Client: My starting design is a 65-residue minibinder: PPPLSEEYEAMMRELYPHYRRRVLQMTDKEAAIRFLERMLDAMQEPEVREHAELMYRMLLAVVRQ

Its target is the ferredoxin subunit of a nitrite reductase or ring-hydroxylating dioxygenase: METEPRIATLERVPAESTFLFRVRNGDDEVREAILVRAGEDVACWLNYCQHFTHIKLDKGSGAAMRNGELVCENHGAYFEADSGICTYGPCEGATLPELEVTVDDGDVYLTDDAYEFVDTGPIEDDGDLTSTSNVEF

The predicted pose of the binder on its target:
């Protein structure tokens, strides 16, 4: 019996874009993460541009990709899909935060102990995510 | 909306000086233009597109002087 949650079947991870899902970190905060094809394997990154970390790479319909790189279309940063390294832009040299995943028998599992799988898709109801919903400080 | 306004201000404060500095360090003008084209091609979000096009034109003028 598997104790680790399946994120998605491998077939659901697009060849030239991303698959978006939600995780909970050790501070009980829900964050967005993305799966992306990296050659014959799959990589998993938190879904936030490292130049401005509140900006999402995948905005709900897949992140832009060019030549094996994820593209932040707000600020012009490129991140290698397989290493998460920013190769172009003001944050050149920074790295997307990685989550450990494992592909087994055509399924992708979240195997990173720092995160708990929540569900697929974007954060749609952020009433409990941060203090920015309908309460302002 | 504060996040979009704050993001726009941060973009202009950080992006223009960064790209200007980079292209001024490049001796190959054609390489500098290709470097700037990569910036313009990446910045496709509608909210920033007009400013990306403006930055591109301004930086192109710097390269060509």
């Amino acid at each position: 019996m598997e104790t680790e949650p399946r994120i998605a079947t491998l077939e659901r991870v697009p060849a030239e874009s991303t698959f978006l899902f939600r995780v909970r970190n050790g501070d009980d905060e829900v964050r967005e993460a993305i799966l992306v094809r990296a050659g014959e394997d799959v990589a998993c990154w938190l879904n936030y541009c490292q130049h401005f970390t509140h900006i999402k790479l995948d905005k709900g319909s897949g992140a832009a990709m060019r030549n094996g790189e994820l593209v932040c279309e707000n600020h012009g940063a490129y991140f290698e899909a397989d290493s998460g390294i920013c190769t172009y832009g003001p944050c050149e040299g920074a790295t997307l935060p990685e989550l450990e995943v494992t592909v087994d028998d055509g399924d992708v599992y979240l195997t990173d102990d720092a995160y708990e799988f929540v569900d697929t898709g974007p954060i749609e109801d952020d009433g409990d995510l941060t203090s920015t919903s309908n309460v302002e400080f | 909306p504060p996040p979009l306004s704050e993001e726009y201000e941060a973009m202009m404060r950080e992006l223009y000086p960064h790209y200007r500095r980079r292209v001024l360090q490049m001796t190959d003008k054609e390489a500098a233009i290709r470097f700037l084209e990569r910036m313009l091609d990446a910045m496709q979000e509608p909210e920033v597109r007009e400013h990306a096009e403006l930055m591109y034109r301004m930086l192109l003028a710097v390269v060509r002087q």

How does the binder sit?

Consultant: The structures here are computed, so every effect on binding is a prediction, not a measurement. The binder's first helix lies against the target's Phe52, His75 and Pro90, its second covers target Tyr78 and Tyr88, and the following loop runs along target Glu73 and Asn74.

Client: Would swapping in L15A, R38Q and A42M be a gain or a loss for binding?

Consultant: A large predicted loss. Originally, binder Leu15 rests against target His75 and Pro90, Arg38 pairs with target Glu69, and Ala42 fits against target Gly76 and Tyr78. Methionine may crowd that spot, but the variant has no reliable placement to inspect.

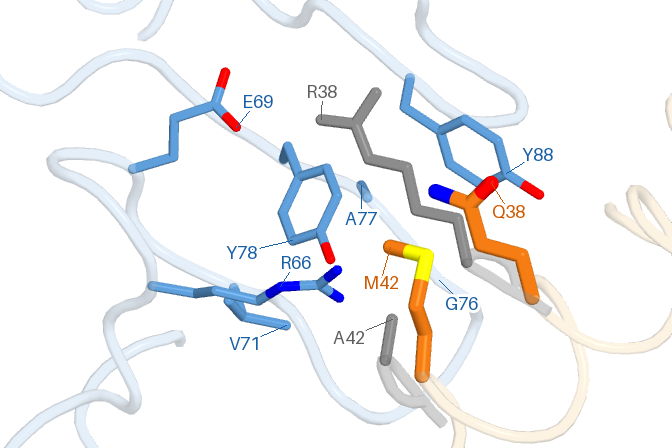
A42M and R38Q near target Glu69, Gly76 and Tyr78, with old side chains gray, new ones orange and target residues blue. Each close-up shows one of several predicted models, with close polar atoms joined by dashes; the text follows the consensus of the predictions, so the two can differ.

Client: What is the impact of A42S with Q44Y?

Consultant: Predicted binding strength falls sharply, and no convincing complex forms. Binder Gln44 originally bonds backbone to backbone with target Glu73. Tyrosine might disturb that, or serine's hydroxyl might suit Ala42's niche poorly.

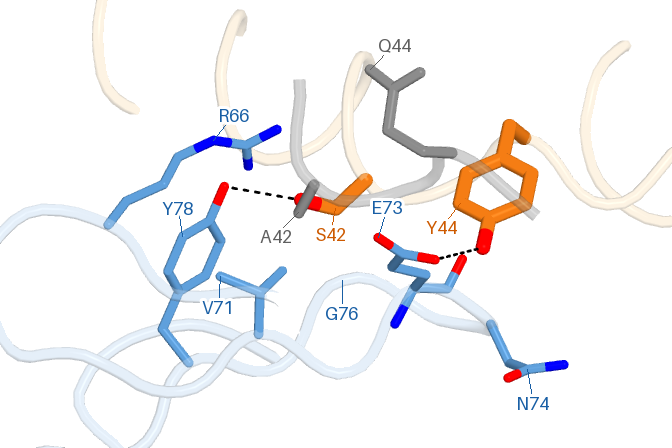
A42S and Q44Y near target Glu73, Gly76 and Tyr78.

Client: True or false: E14D with A42T would boost affinity.

Consultant: False; predicted affinity drops steeply, with the docking again uncertain. Binder Glu14, which touches target Phe52, gets shorter. All three variants so far enlarge binder Ala42, suggesting little room there, though none isolates that swap.

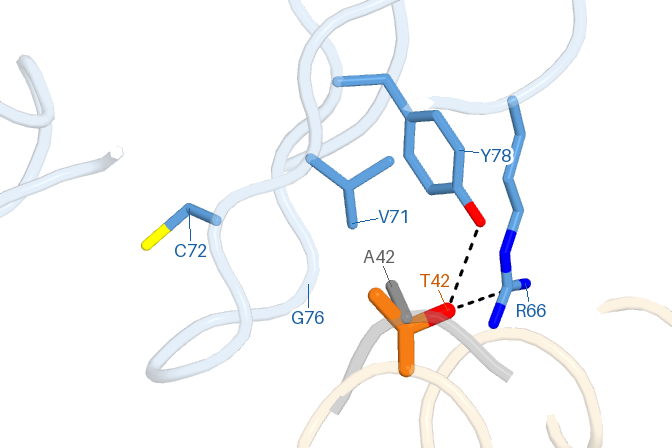
A42T beside target Val71, Gly76 and Tyr78.

Client: Do H18Y, V23I and R38K impair binding?

Consultant: No, they improve predicted binding, giving the best design so far. Binder Tyr18 keeps histidine's contacts with target Gly89 and Pro90 and adds a hydrogen bond to that glycine's backbone, a plausible source of the gain. Lys38 stays on target Tyr78 and Tyr88 without arginine's salt bridge, while binder Ile23 lies off the interface.

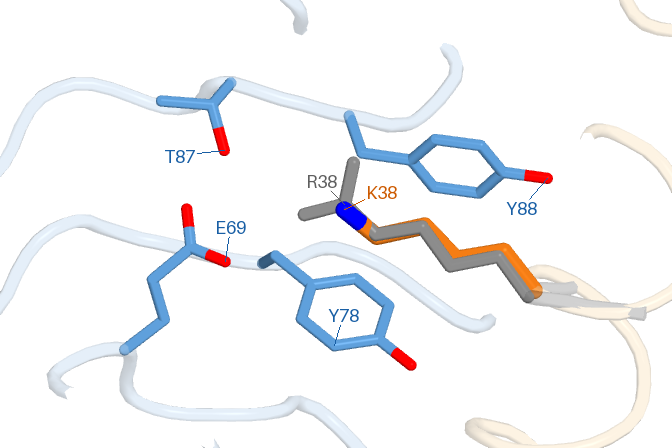
R38K beside target Glu69, Tyr78 and Tyr88.

Client: With E7R, P17E and E45D added, does it bind more tightly or more loosely?

Consultant: Much more tightly, by prediction, so these carry forward. Binder Glu45 puts negative charge near target Glu73; the shorter Asp45 forms a salt bridge with target Lys59 and a hydrogen bond with target Asn74. Arg7 newly reaches target His54, while binder Glu17 makes no lasting contact. Better charge placement probably contributes.

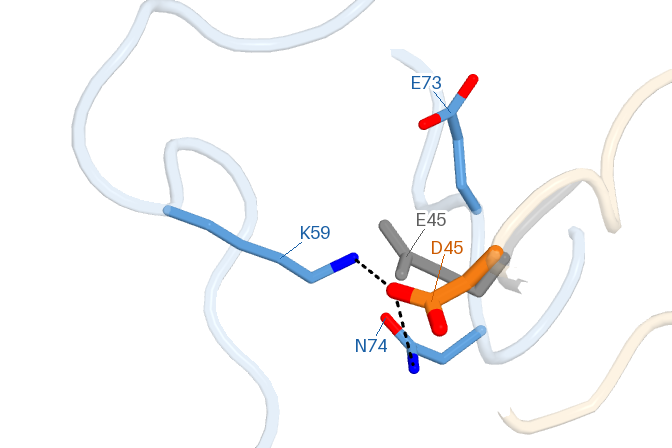
E45D among target Lys59, Glu73 and Asn74.

Client: Are R22E, Q44F and D45S a gain or a loss?

Consultant: A heavy predicted loss. Two salt bridges disappear, from binder Arg22 to target Glu92 and from binder Asp45 to target Lys59. Phe44's added contact with target Ala64 apparently cannot compensate.

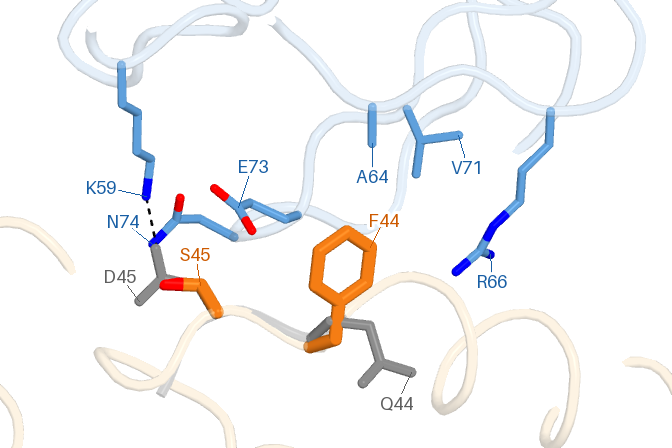
D45S and Q44F near target Lys59, Ala64 and Glu73.

Client: How do R7E, Y8D and F35Y affect binding strength?

Consultant: It is predicted to decrease greatly. Binder Tyr8 leans on target Ile55 and hydrogen-bonds to target Asn74; the small, charged aspartate does neither. That may be the main cost, since Glu7 still meets target His54 and Tyr35 still meets target Tyr88.

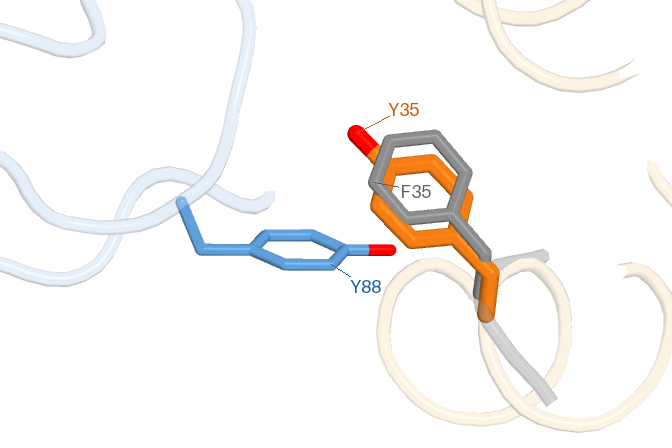
F35Y beside target Tyr88.

Client: True or false: R7K, Y8W and V48F would raise affinity.

Consultant: False; modelled affinity goes far down. Binder Trp8 spreads across target Phe52, His54 and Ile55 but loses tyrosine's hydrogen bond, and Lys7 loses arginine's bond to the target's His54 backbone. Phe48 touches target Asn74 as valine does. Bulk seems a poor substitute for those bonds.

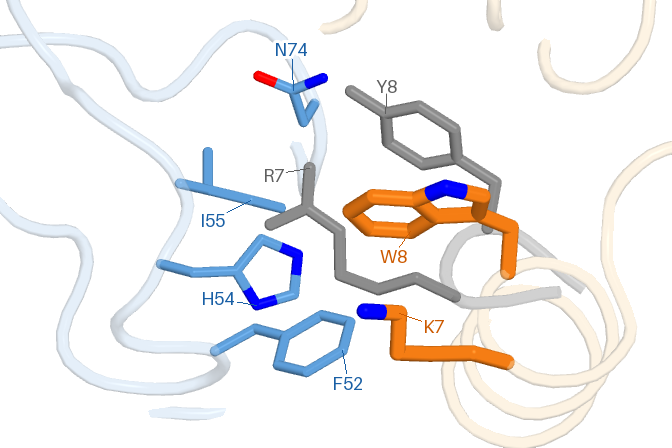
Y8W and R7K near target Phe52, His54, Ile55 and Asn74.

Client: Do R7E, A42G and V48Y impair binding?

Consultant: Yes, predicted binding is impaired. Without alanine's methyl, binder Gly42 no longer nestles against target Gly76 and Tyr78, though its backbone bonds to the latter. Binder Glu7 and Tyr48 only graze the target, and Asp45 loses its salt bridge. Alanine looks the best size at 42.

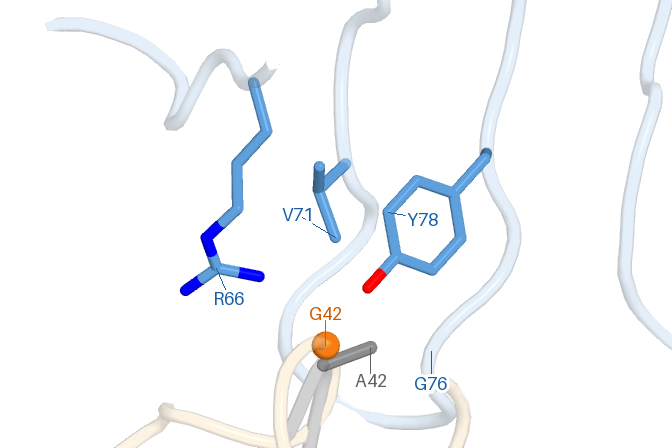
A42G beside target Gly76 and Tyr78.

Client: Does the R7W, A10L, F35A variant bind more tightly or more loosely than the best design so far?

Consultant: Far more loosely, in the prediction. Binder Phe35's ring no longer covers target Tyr88, and binder Met39 loses that tyrosine too, suggesting the ring supports the whole patch. Trp7 lies against target Phe52 and His54, while binder Leu10 finds no steady partner.

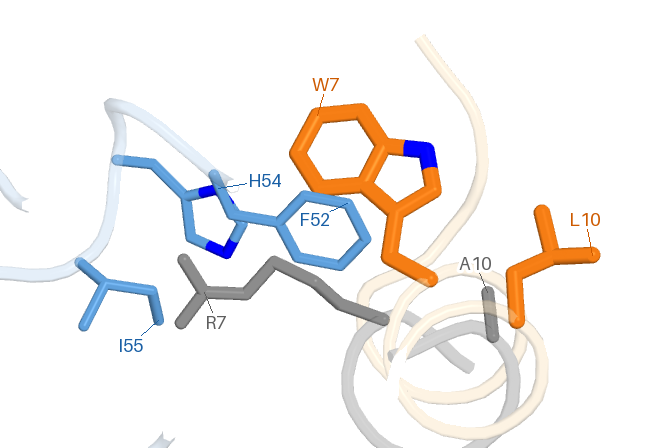
R7W and A10L near target Phe52 and His54.

Client: Would R7K with D45Y be a gain or a loss?

Consultant: A predicted loss. Binder Tyr45 keeps the backbone bond to target Glu73 but, being neutral, cannot form aspartate's salt bridge with target Lys59. Lys7 hardly reaches target His54.

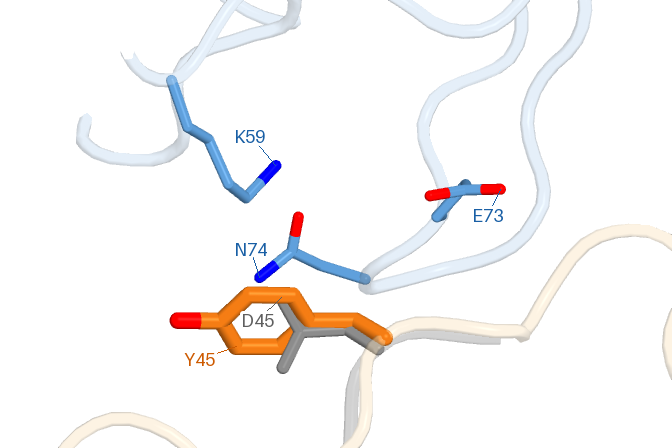
D45Y among target Lys59, Glu73 and Asn74.

Client: What is the impact of R7H, Y18L and D41W?

Consultant: Computed binding strength decreases sharply. Binder Leu18 keeps target Pro90 but has no hydroxyl for target Gly89. Hydrogen bonds also vanish from position 7 to target His54 and from position 41 to target Arg66. A new salt bridge from Lys38 to target Glu69 seems insufficient compensation.

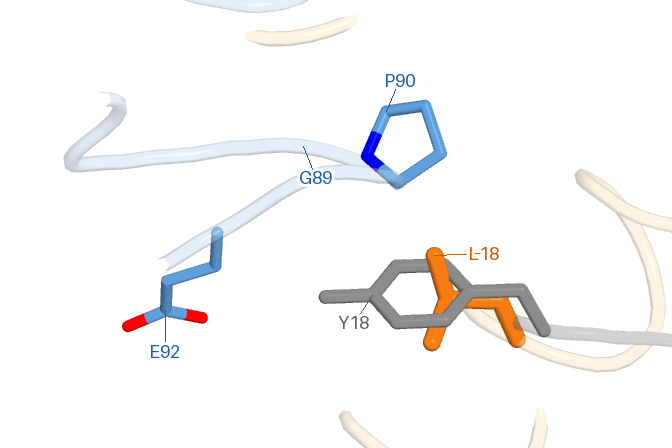
Y18L beside target Gly89 and Pro90.

Client: True or false: M12F with A31E would boost affinity.

Consultant: True, predicted affinity goes up, making this the best design so far. Neither position steadily touches the target, before or after. Binder Met43 regains target His75 and Tyr8 loses its packing against target Asn74, but the contacts don't explain the gain.

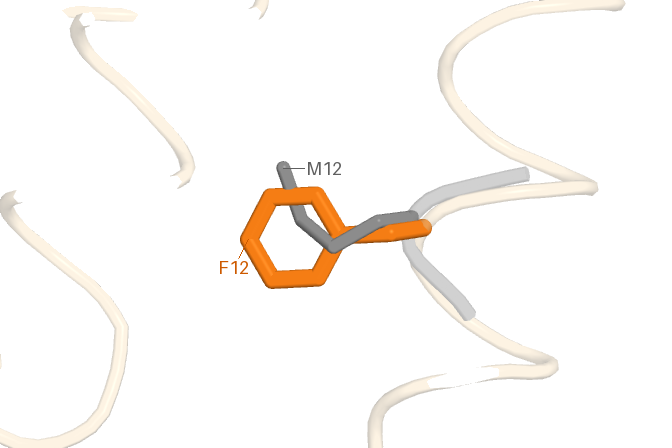
M12F, with no target residue close enough to draw.

Client: Do R7K, E14R and D45L impair that design's binding?

Consultant: Yes, severely, by prediction. Binder Leu45 cannot pair with target Lys59's charge, and Arg14 trades glutamate's hydrogen bond to target His51 for contact with target Phe52. Binder Arg7 only brushes the target in the best design so far, so its replacement may matter less.

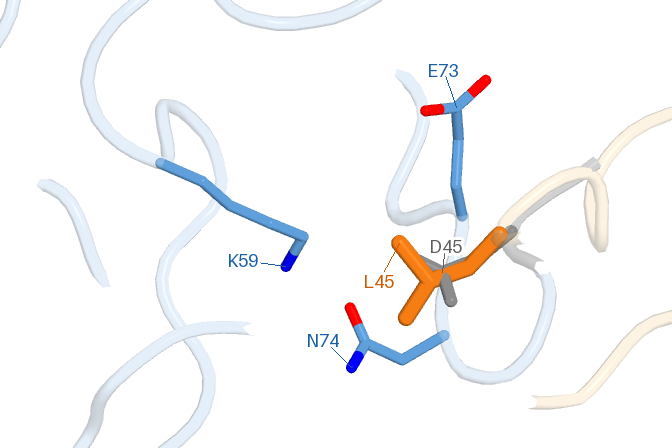
D45L among target Lys59, Glu73 and Asn74.

Client: Is binding tighter or looser with E14D, K38V and Q44H?

Consultant: Much looser, as modelled. Binder Asp14 seems too short to bond with target His51. Val38 still touches target Tyr78 and Tyr88 but loses its backbone bond to the former, and His44 keeps only the backbone bond to target Glu73. Leu15 also slips off target His75.

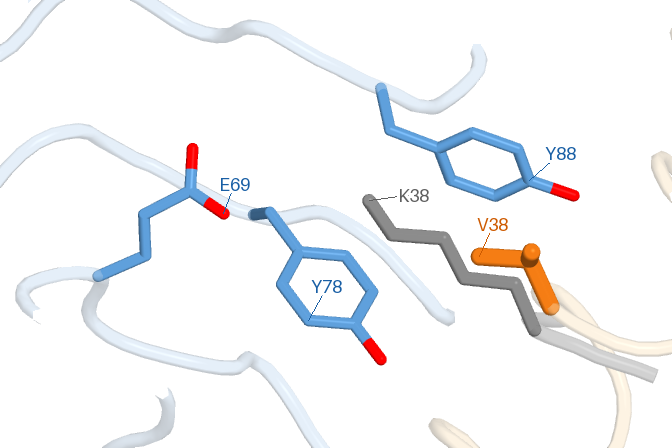
K38V beside target Glu69, Tyr78 and Tyr88.

Client: Would Y8I, Y18Q and Y19F be a gain or a loss?

Consultant: A large predicted loss. These binder tyrosines engage the target at Ile55 and Asn74, Gly89 and Pro90, and Tyr88, respectively. Losing two rings and three hydroxyls plausibly loosens the first helix's hold, but the variant's position is too uncertain to tell.

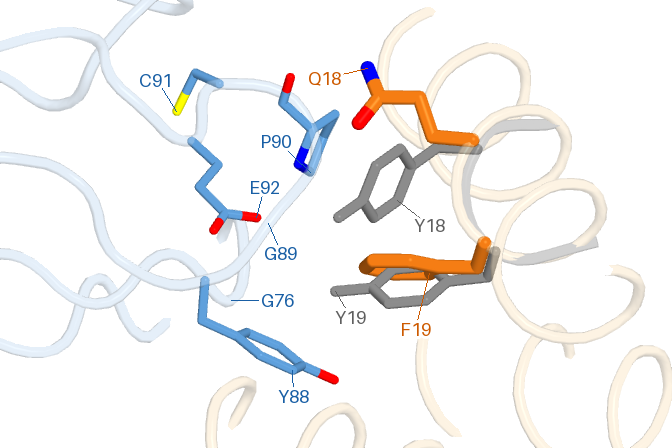
Y18Q and Y19F, laid onto the earlier design's pose, near target Tyr88, Gly89 and Pro90.

Client: What do L15I, M39Y and D41N do to binding strength?

Consultant: It is expected to decrease. Binder Ile15 keeps target His75 but loses target Pro90, perhaps because it branches closer to the backbone. Binder Tyr39 and Asn41 preserve the earlier contacts and new hydrogen bonds appear elsewhere, so the explanation is incomplete.

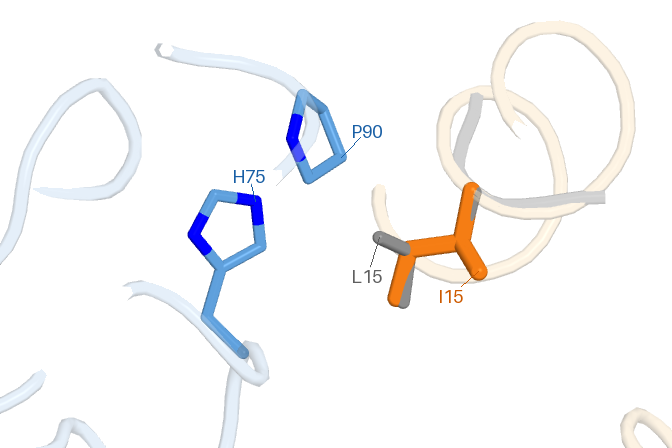
L15I beside target His75 and Pro90.

Client: True or false: A10I, E14W and D41A would raise affinity.

Consultant: False; predicted affinity goes down. Binder Trp14 covers target His51, Phe52, His75 and Pro90, but gives up glutamate's hydrogen bond and may displace binder Leu15, which leaves His75. Ala41 loses the backbone bond to target Arg66, and binder Ile10 adds no steady contact.

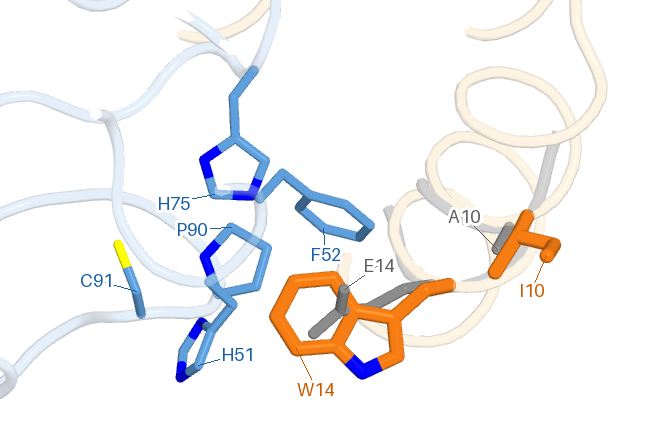
E14W and A10I near target His51, Phe52 and His75.

Client: Does the D41E, D45K variant bind more tightly or more loosely?

Consultant: Far more loosely, by prediction. Binder Lys45 gains a salt bridge with target Glu73 but loses the backbone bond to it, and brings positive charge beside target Lys59, aspartate's former partner. Glu41 also loses the bond to target Arg66.

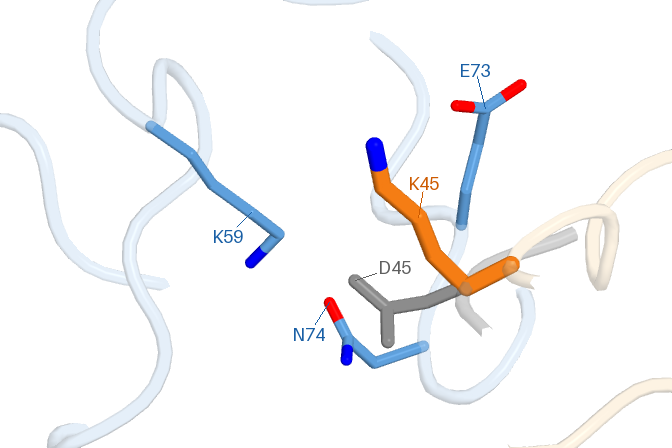
D45K among target Lys59, Glu73 and Asn74.

Client: Which design is best overall?

Consultant: The one carrying E7R, M12F, P17E, H18Y, V23I, A31E, R38K and E45D, predicted to bind far better than the start, with a confidently modelled interface: PPPLSERYEAMFRELYEYYRRRILQMTDKEEAIRFLEKMLDAMQDPEVREHAELMYRMLLAVVRQ

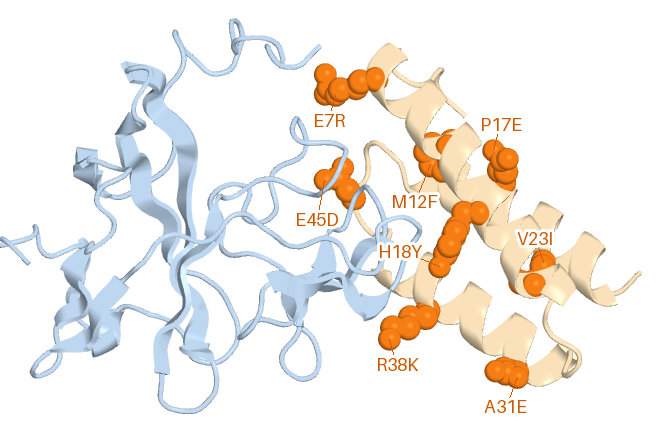
The final complex, with the target pale blue, the binder pale orange and side chains that differ from the start as orange spheres.

Client: What does this target want from a binder?

Consultant: The predictions favor a short acid at binder position 45, pairing with target Lys59 while the backbone at 44 and 45 bonds to target Glu73. On the second helix, they favor alanine at 42 against target Gly76 and Tyr78, with binder Phe35, Lys38 and Met39 around target Tyr88, and Asp41 by target Arg66.

On the first helix, they favor hydrogen-bonding tyrosines at 8 and 18, glutamate at 14 for target His51, nonpolar Met11 and Leu15 over target His75, and arginine at 22 for target Glu92.

They disfavor resizing binder Ala42, neutralizing or reversing its Asp45, removing the ring at 35, and trading hydrogen bonds for bulk. Because the swaps come in groups, each single-position preference remains an inference.